# Designing a minibinder for a DUF3108 protein

The target is a DUF3108 domain-containing protein from Paracoccaceae.

Target sequence: MRLATILAALSLAALPLAPPAPAFAQEQRQDARFALEIRGVTVGELLFAGLETPASYAVSGTVRTTGLAGMLRKMQYDAKVQGFRTPPRFAPMRYEQSGGIGSRYTEEVVVWSGGLPRIERQDPPRPARDRDADPAQQRGTVDTLTALYATLRDVVPGEECQANLALYDGRYRMQLRMSAPQRNGNATACTGDYIRVAGFTAEEMAERTHFPFTVHYAAQPDGQMRVVRVTMDSLYGSARLVRR

Starting binder: MISEILLSAYDVLGILLPPSVMSEWFNIDDPNDPVLDLMSAEQLEALRKRFGSPVLRRRAERK

The predicted pose of the binder on its target:
């Protein structure tokens, strides 16, 4: 039971000065649920579960519409990824996604070998386009789920706001950057920017290339810093991810 | 207005989801998608300008 795990955490509290509490230092589990709110209305949710060691990570995640938005149009995106850790870096090996909107359903698998991504499977198949990000230039990129996890995971104090990631999704290239943390009491915030780089049309790039956001951390009783809210710039009003 | 909530949702989903997923799911290969019927011509044109889809433009003109 998860509360029995908290009782096991009481035994971990018996190691206050000699960090490497062995279980936490070797394996870390993180589950999170965020509500997506637009102008105060919940329209969807993001869920993820992550497990990492000093050398590896695995994440599963879901984004879906809920409430009245879900009754109007059901949308669900499911993904999982596993790969290597060299802190602070994440290096995916295999990313799988599936989901759809209404009756439309898609699947894709991307694998990285030597840091270079390749689409292993894609259903339905998509023809290549001239404007696609050049696959040969995508070494060192991560998938979207890795980027979400890296941004939203619990961290130890001092490790806030460290996401700086090149993203590739099989067709598009993006960049994610975060600024240095700003502390105010028990709260910490940092601004970030999600940047369109390649694969987008001229119209998309002219409309907008930068998507700023702010990540808000709160200190937890166990000493970790937890993302409790993300606020995002939207052309049509405020948007938030709110941890539940 | 409901259109502003929908456009904000597209902005946020476009960050949370891979852009390739957004282009496949909201690419108008299905011009008869029932969600598009719930949108006004103004809303469809705003989506067209945002995503640069000529098929969305044709759908908006049919409404």
């Amino acid at each position: 039971m998860r509360l029995a795990t908290i009782l096991a955490a009481l035994s971990l509290a018996a190691l206050p000065l000699a960090p490497p509490a062995p279980a936490f230092a070797q394996e870390q589990r993180q589950d999170a649920r965020f509500a997506l709110e637009i102008r105060g209305v919940t329209v969807g949710e993001l869920l993820f579960a992550g497990l990492e060691t000093p050398a590896s990570y695995a994440v599963s995640g879901t984004v879906r519409t809920t409430g009245l938005a879900g009754m109007l149009r059901k949308m669900q995106y499911d993904a999982k990824v596993q790969g290597f850790r060299t802190p602070p870096r994440f290096a995916p090996m295999r990313y799988e996604q599936s989901g759809g909107i209404g009756s439309r359903y898609t699947e894709e698998v991307v694998v990285w070998s030597g840091g270079l991504p390749r689409i292993e499977r894609q259903d339905p198949p998509r023809p290549a386009r001239d404007r696609d990000a050049d696959p040969a230039q995508q070494r060192g990129t991560v998938d979207t789920l890795t980027a979400l996890y890296a941004t939203l995971r619990d961290v130890v104090p001092g490790e806030e706001c460290q996401a700086n990631l090149a993203l590739y999704d099989g067709r598009y290239r993006m960049q994610l950057r975060m600024s240095a943390p700003q502390r105010n009491g028990n709260a910490t915030a940092c601004t970030g920017d999600y940047i369109r780089v390649a694969g987008f049309t001229a119209e998309e790039m002219a409309e907008r290339t930068h998507f700023p956001f702010t990540v808000h951390y709160a200190a937890q009783p166990d000493g970790q810093m937890r993302v409790v809210r993300v606020t995002m710039d939207s052309l049509y009003g405020s948007a938030r991810l709110v941890r539940r | 207005m409901i259109s502003e909530i929908l456009l904000s949702a597209y902005d946020v989903l476009g960050i949370l989801l891979p852009p390739s997923v957004m282009s496949e799911w909201f690419n108008i290969d299905d011009p008869n998608d029932p969600v598009l019927d719930l949108m006004s011509a103004e809303q469809l044109e705003a989506l067209r300008k945002r995503f640069g889809s000529p098929v969305l433009r044709r759908r908006a003109e049919r409404k």

Every structure and binding effect described here comes from computation, not measurement.

## The first two helices and nearby loops

Problem: The starting binder is the first template, the best design so far against which each step is judged. Its Ala9 grazes target Ile38, and its Asp33 forms a salt bridge with target Arg73. What does A9Y+D33L do?

Solution: Predicted binding is about the same, so the template stays. Tyr9 packs against target Ile38, Val43, Thr65 and Leu72, while Leu33 gives up the salt bridge. The two effects may cancel.

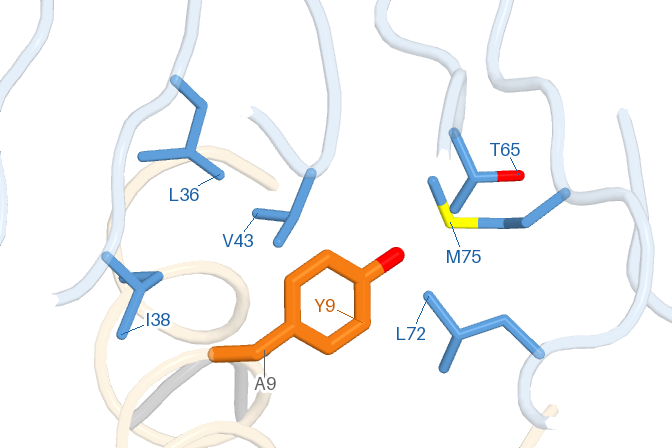
A9Y, with the old side chain gray, the new one orange, and target residues including Ile38, Val43 and Leu72 blue. Each close-up shows one of several predicted models, with close polar atoms joined by dashes; the text follows the consensus of the predictions, so the two can differ.

Problem: Binder Glu24, in helix 2, rests on target Thr106 and makes a backbone hydrogen bond to target Arg104. How does E24M fare?

Solution: It is predicted to be tolerated, without benefit, and is not kept. Met24 lies against target Thr106 and Arg126, perhaps making up for the lost hydrogen bond.

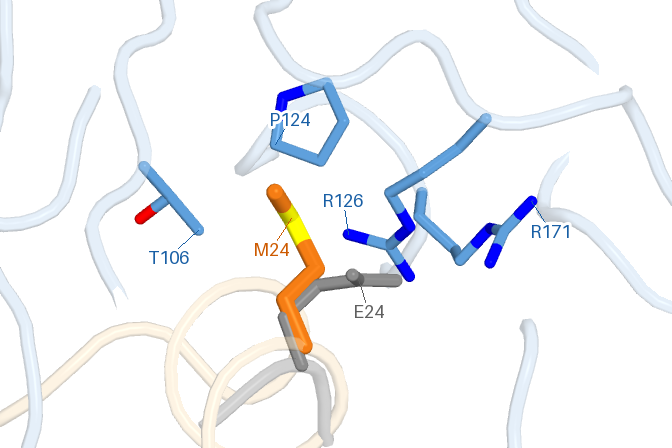
E24M beside target Thr106 and Arg126.

Problem: In helix 1, binder Leu7 leans on target Tyr236. What follows from L7V?

Solution: The modelled interaction gets stronger, and L7V enters the template. Val7 still meets Tyr236, while binder Ile5, Ala9 and Asp11 gain contacts with target Val41, Val43 and Ser234, respectively. The shorter side chain may let the helix settle closer.

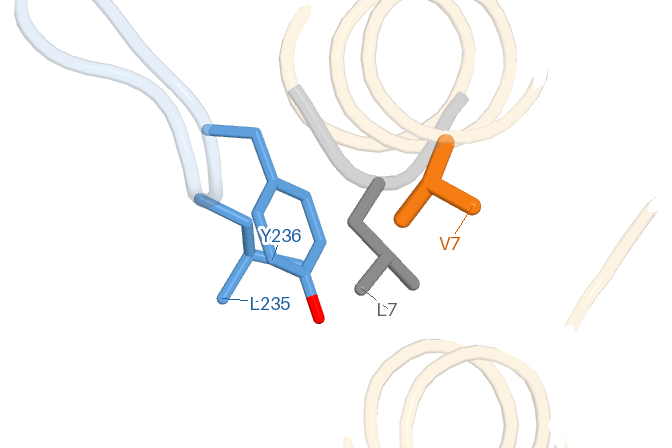
L7V beside target Leu235 and Tyr236.

Problem: Binder Pro18, just before helix 2, nestles against target Tyr77, Thr144 and Asp169. What happens with P18H?

Solution: The predicted loss is large, and proline stays. His18 hydrogen-bonds to target Gln97 and Asp169 but leaves Tyr77 and Thr144, and binder Trp25 loses target Gly99, Gly100 and Thr106. Proline's compact, rigid ring probably helps position helix 2.

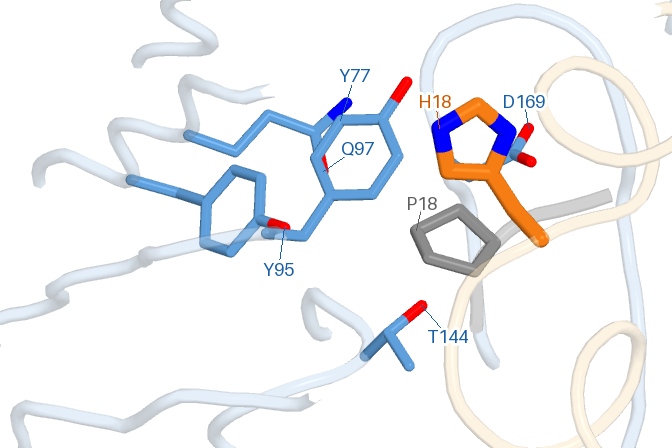
P18H among target Tyr77, Gln97, Thr144 and Asp169.

Problem: In helix 1, binder Ser8 touches target Ile38 and hydrogen-bonds to target Ser234 and the Tyr236 backbone, while binder Ala9 meets target Val43. What does S8A+A9L change?

Solution: Modelled binding holds level, and the pair is set aside. Ala8 keeps Ile38 but loses the hydrogen bonds, and Leu9 reaches target Thr65. The larger nonpolar side chain may offset the polar loss.

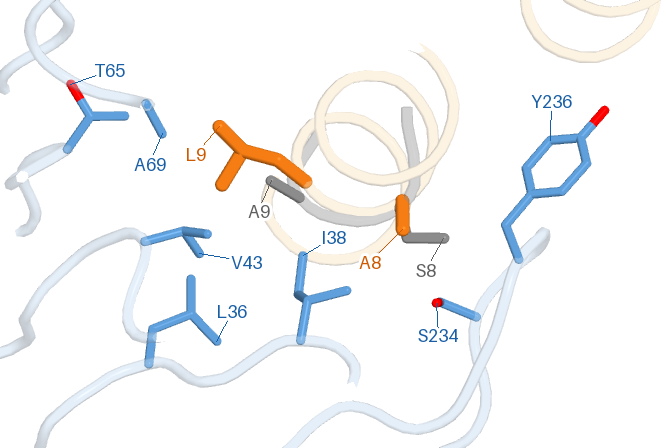
S8A+A9L near target Ile38, Val43, Thr65 and Ser234.

Problem: Binder Asp11, also in helix 1, lies against target Ser234 and Leu235 and hydrogen-bonds to the latter's backbone. What is the effect of D11L?

Solution: The mutation is predicted to diminish binding and is dropped. Leu11 touches target Tyr236 instead. Its side chain cannot accept the hydrogen bond, which is the likely cost.

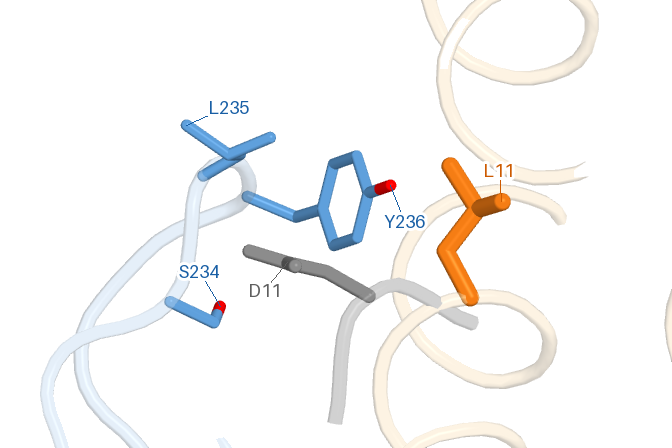
D11L beside target Ser234, Leu235 and Tyr236.

Problem: Early in helix 2, binder Ser20 hydrogen-bonds to target Asp169 and touches target Tyr172. How does S20R compare?

Solution: By the model, the variant is about as likely to bind, so serine remains. Arg20 adds a salt bridge to target Glu108 and a hydrogen bond to target Gln97, but only its backbone still bonds to Asp169. This looks like an even trade.

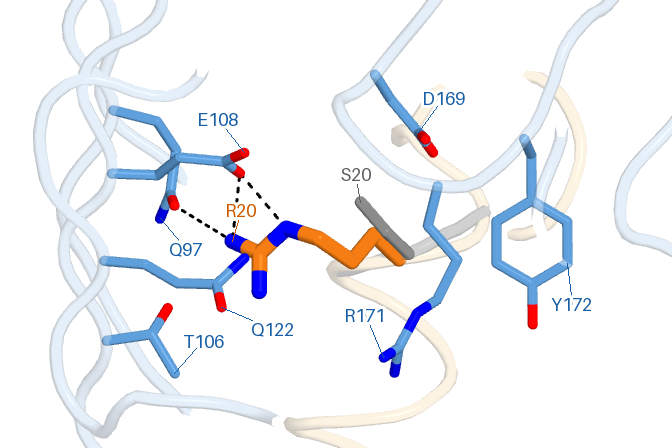
S20R among target Gln97, Glu108, Asp169 and Tyr172.

Problem: Binder Leu6, in helix 1, contacts target Ala69 and Leu72, while binder Phe26, in helix 2, just brushes target Ile101. What comes of L6M+F26M?

Solution: This step is predicted to boost binding, and both mutations join the template. Met6 keeps only Ala69, and Met26 has no lasting target contact. The contacts do not explain the gain, and neither mutation can be credited alone.

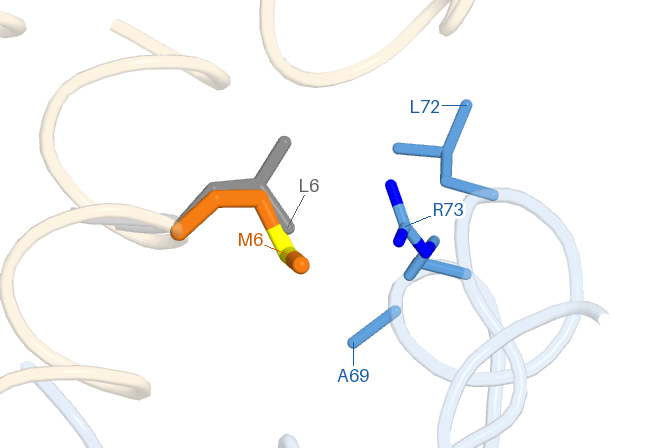
L6M beside target Ala69, Leu72 and Arg73.

## Helices 1 and 4 around target Tyr236 and Glu203

Problem: Binder Tyr10, in helix 1, rests on target Ile101, and binder Gln43, in helix 4, on target Tyr236. What does Y10Q+Q43W do?

Solution: The modelled interaction gets much weaker, and the template stands. Gln10 finds no steady partner, Trp43 only skims target Arg73, and binder Asp11 loses its bond to the target Leu235 backbone. Either mutation, or both, may unseat helix 1.

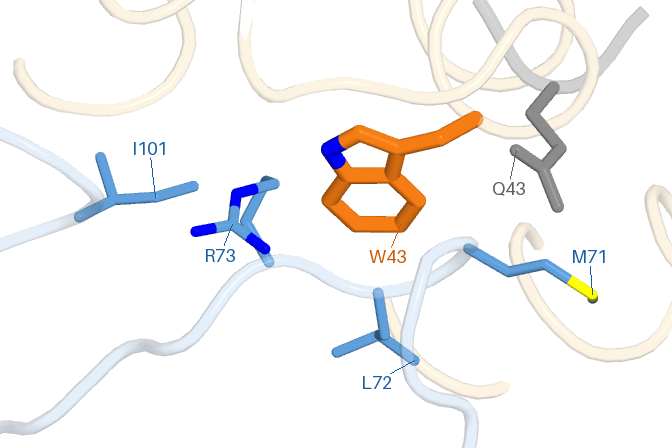
Q43W near target Leu72 and Arg73, with the old binder overlaid on the new pose.

Problem: Along helix 4, binder Gln43 meets target Tyr236, and binder Arg48 forms a salt bridge with target Glu203. How does Q43A+R48K fare?

Solution: It is predicted to be damaging and is not adopted. Ala43 hardly reaches Tyr236, and Lys48 does not hold the salt bridge. Reduced packing at position 43 may be responsible, though this step does not separate the mutations.

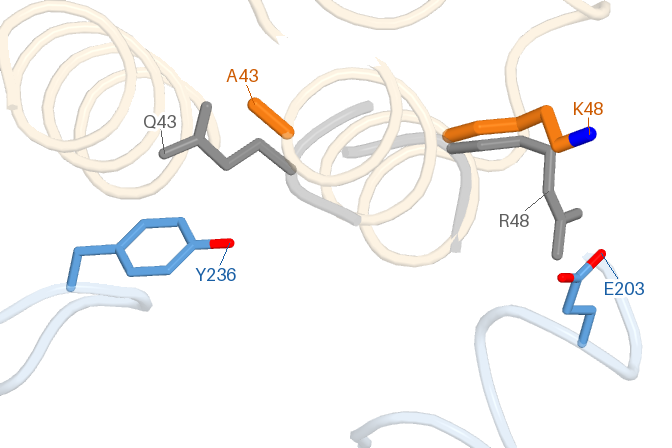
Q43A+R48K with target Glu203 and Tyr236.

Problem: Binder Val7 sits against target Leu235 and Tyr236. What happens with V7E?

Solution: The design is far less likely to bind, by the model, so valine stays. Glu7 hydrogen-bonds to Tyr236 but leaves Leu235, and binder Asp11 loses its bond to that residue's backbone. A charge probably suits this nonpolar patch poorly.

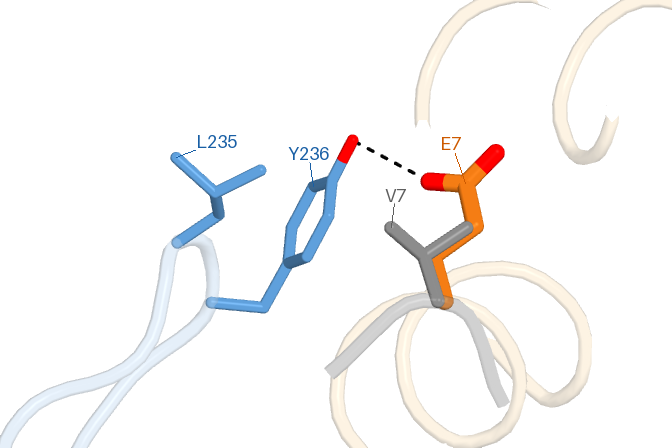
V7E beside target Leu235 and Tyr236.

Problem: The template's Arg48 still pairs with target Glu203. What follows from R48A?

Solution: The mutation is predicted to be advantageous and is carried forward. Ala48 has no stable target contact, but binder Ser23 gains a hydrogen bond to target Tyr172, and binder Asp30 a salt bridge to target Arg73. Binder Leu13 and Trp25 shed some packing. The benefit may be indirect, through a shift in the binder's seating.

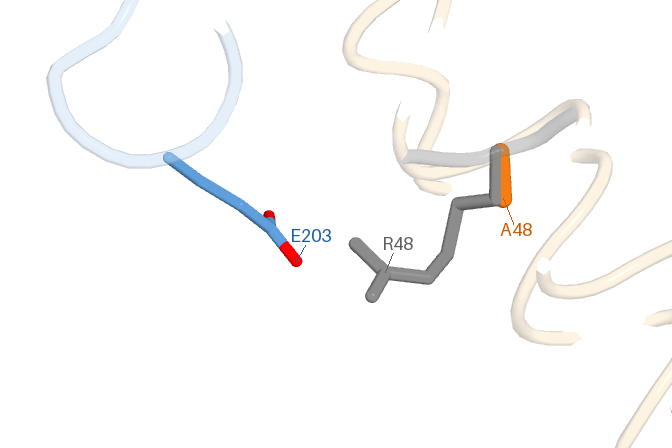
R48A with target Glu203.

Problem: Binder Gln43 continues to lean on target Tyr236. How does Q43V compare?

Solution: The result is a predicted loss, and glutamine is retained. Val43 also touches Tyr236, but binder Ala46 parts from target Leu235, and binder Asp30 from target Arg73. Glutamine's length and polarity may seat helix 4 better than the alternatives tried.

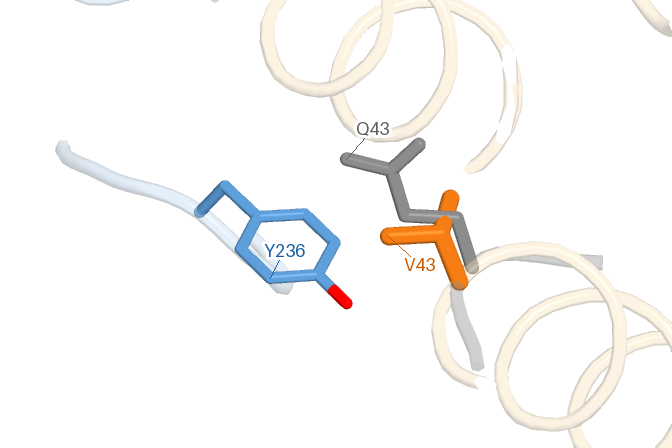
Q43V beside target Tyr236.

## The loop after helix 2, and helices 4 and 1

Problem: Binder Ile28, in the loop, lies against target Arg104. What does I28E change?

Solution: Predicted binding scarcely moves, and the template is unchanged. Glu28 keeps that contact and adds a salt bridge to target Arg73. Binder Asp30 already pairs with that arginine, so another acid may add little.

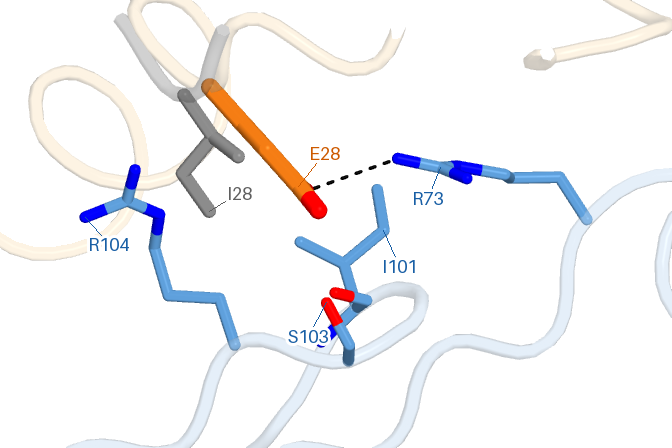
I28E near target Arg73 and Arg104.

Problem: Binder Phe51, in helix 4, makes only glancing contact with target Glu204. What is the effect of F51D?

Solution: It is predicted to diminish binding sharply and is discarded. Asp51 likewise just grazes Glu204, while binder Ser23 loses target Tyr172. Direct contacts hardly explain so large an effect; charge repulsion or poorer packing within the binder might.

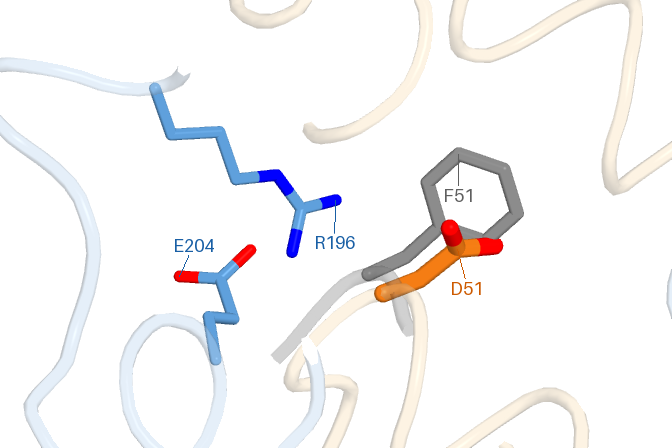
F51D near target Arg196 and Glu204.

Problem: Back in helix 1, binder Asp11 touches target Ser234 and Leu235 and bonds to the Leu235 backbone. What comes of D11G?

Solution: The modelled interaction gets weaker, so aspartate stays. Gly11 scarcely reaches Leu235, and binder Ala46 loses contact with it. As with D11L, the missing hydrogen bond is a likely cause.

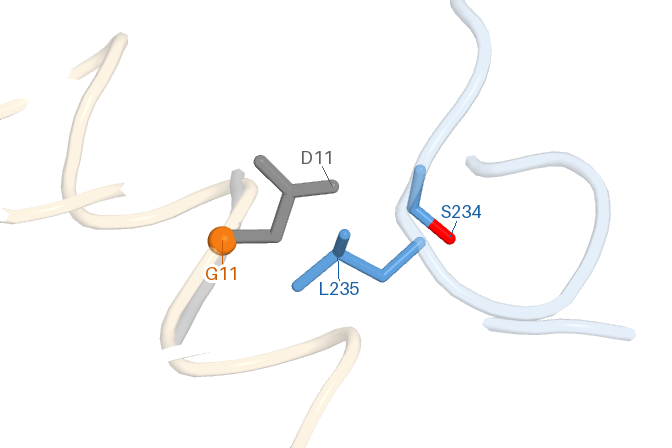
D11G beside target Ser234 and Leu235.

## The whole interface

The best design carries L6M+L7V+F26M+R48A and, by the model, is far more likely to bind than the starting binder.

Final sequence: MISEIMVSAYDVLGILLPPSVMSEWMNIDDPNDPVLDLMSAEQLEALAKRFGSPVLRRRAERK

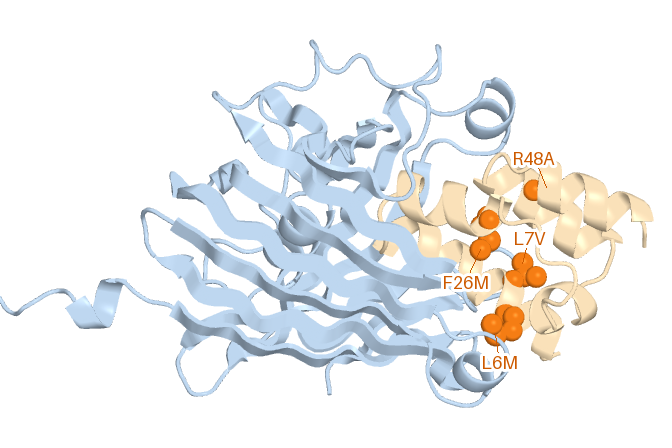
The final complex, with the target pale blue, the binder pale orange and the side chains that differ from the start as orange spheres.

Around target Ser234, Leu235 and Tyr236, the predictions favor a binder with a compact nonpolar valine at position 7, a hydrogen-bonding aspartate at 11 and glutamine at 43. They also favor proline at 18 against target Tyr77, phenylalanine at 51, alanine over arginine at 48, and methionines at 6 and 26, tested only as a pair.

Much of the modelled packing comes from binder residues that are never varied: Val12, Leu13, Ile15, Leu16, Leu17 and Pro19 cover nonpolar and aromatic target side chains, and Trp25 lies over target Gly99 to Ile101.

The predictions argue against a negative charge at binder position 7 or 51, histidine at 18, leucine or glycine at 11, and valine at 43. Extra salt bridges from positions 20 and 28 bring no predicted gain, so the model appears to favor well-seated helices over added charge pairs.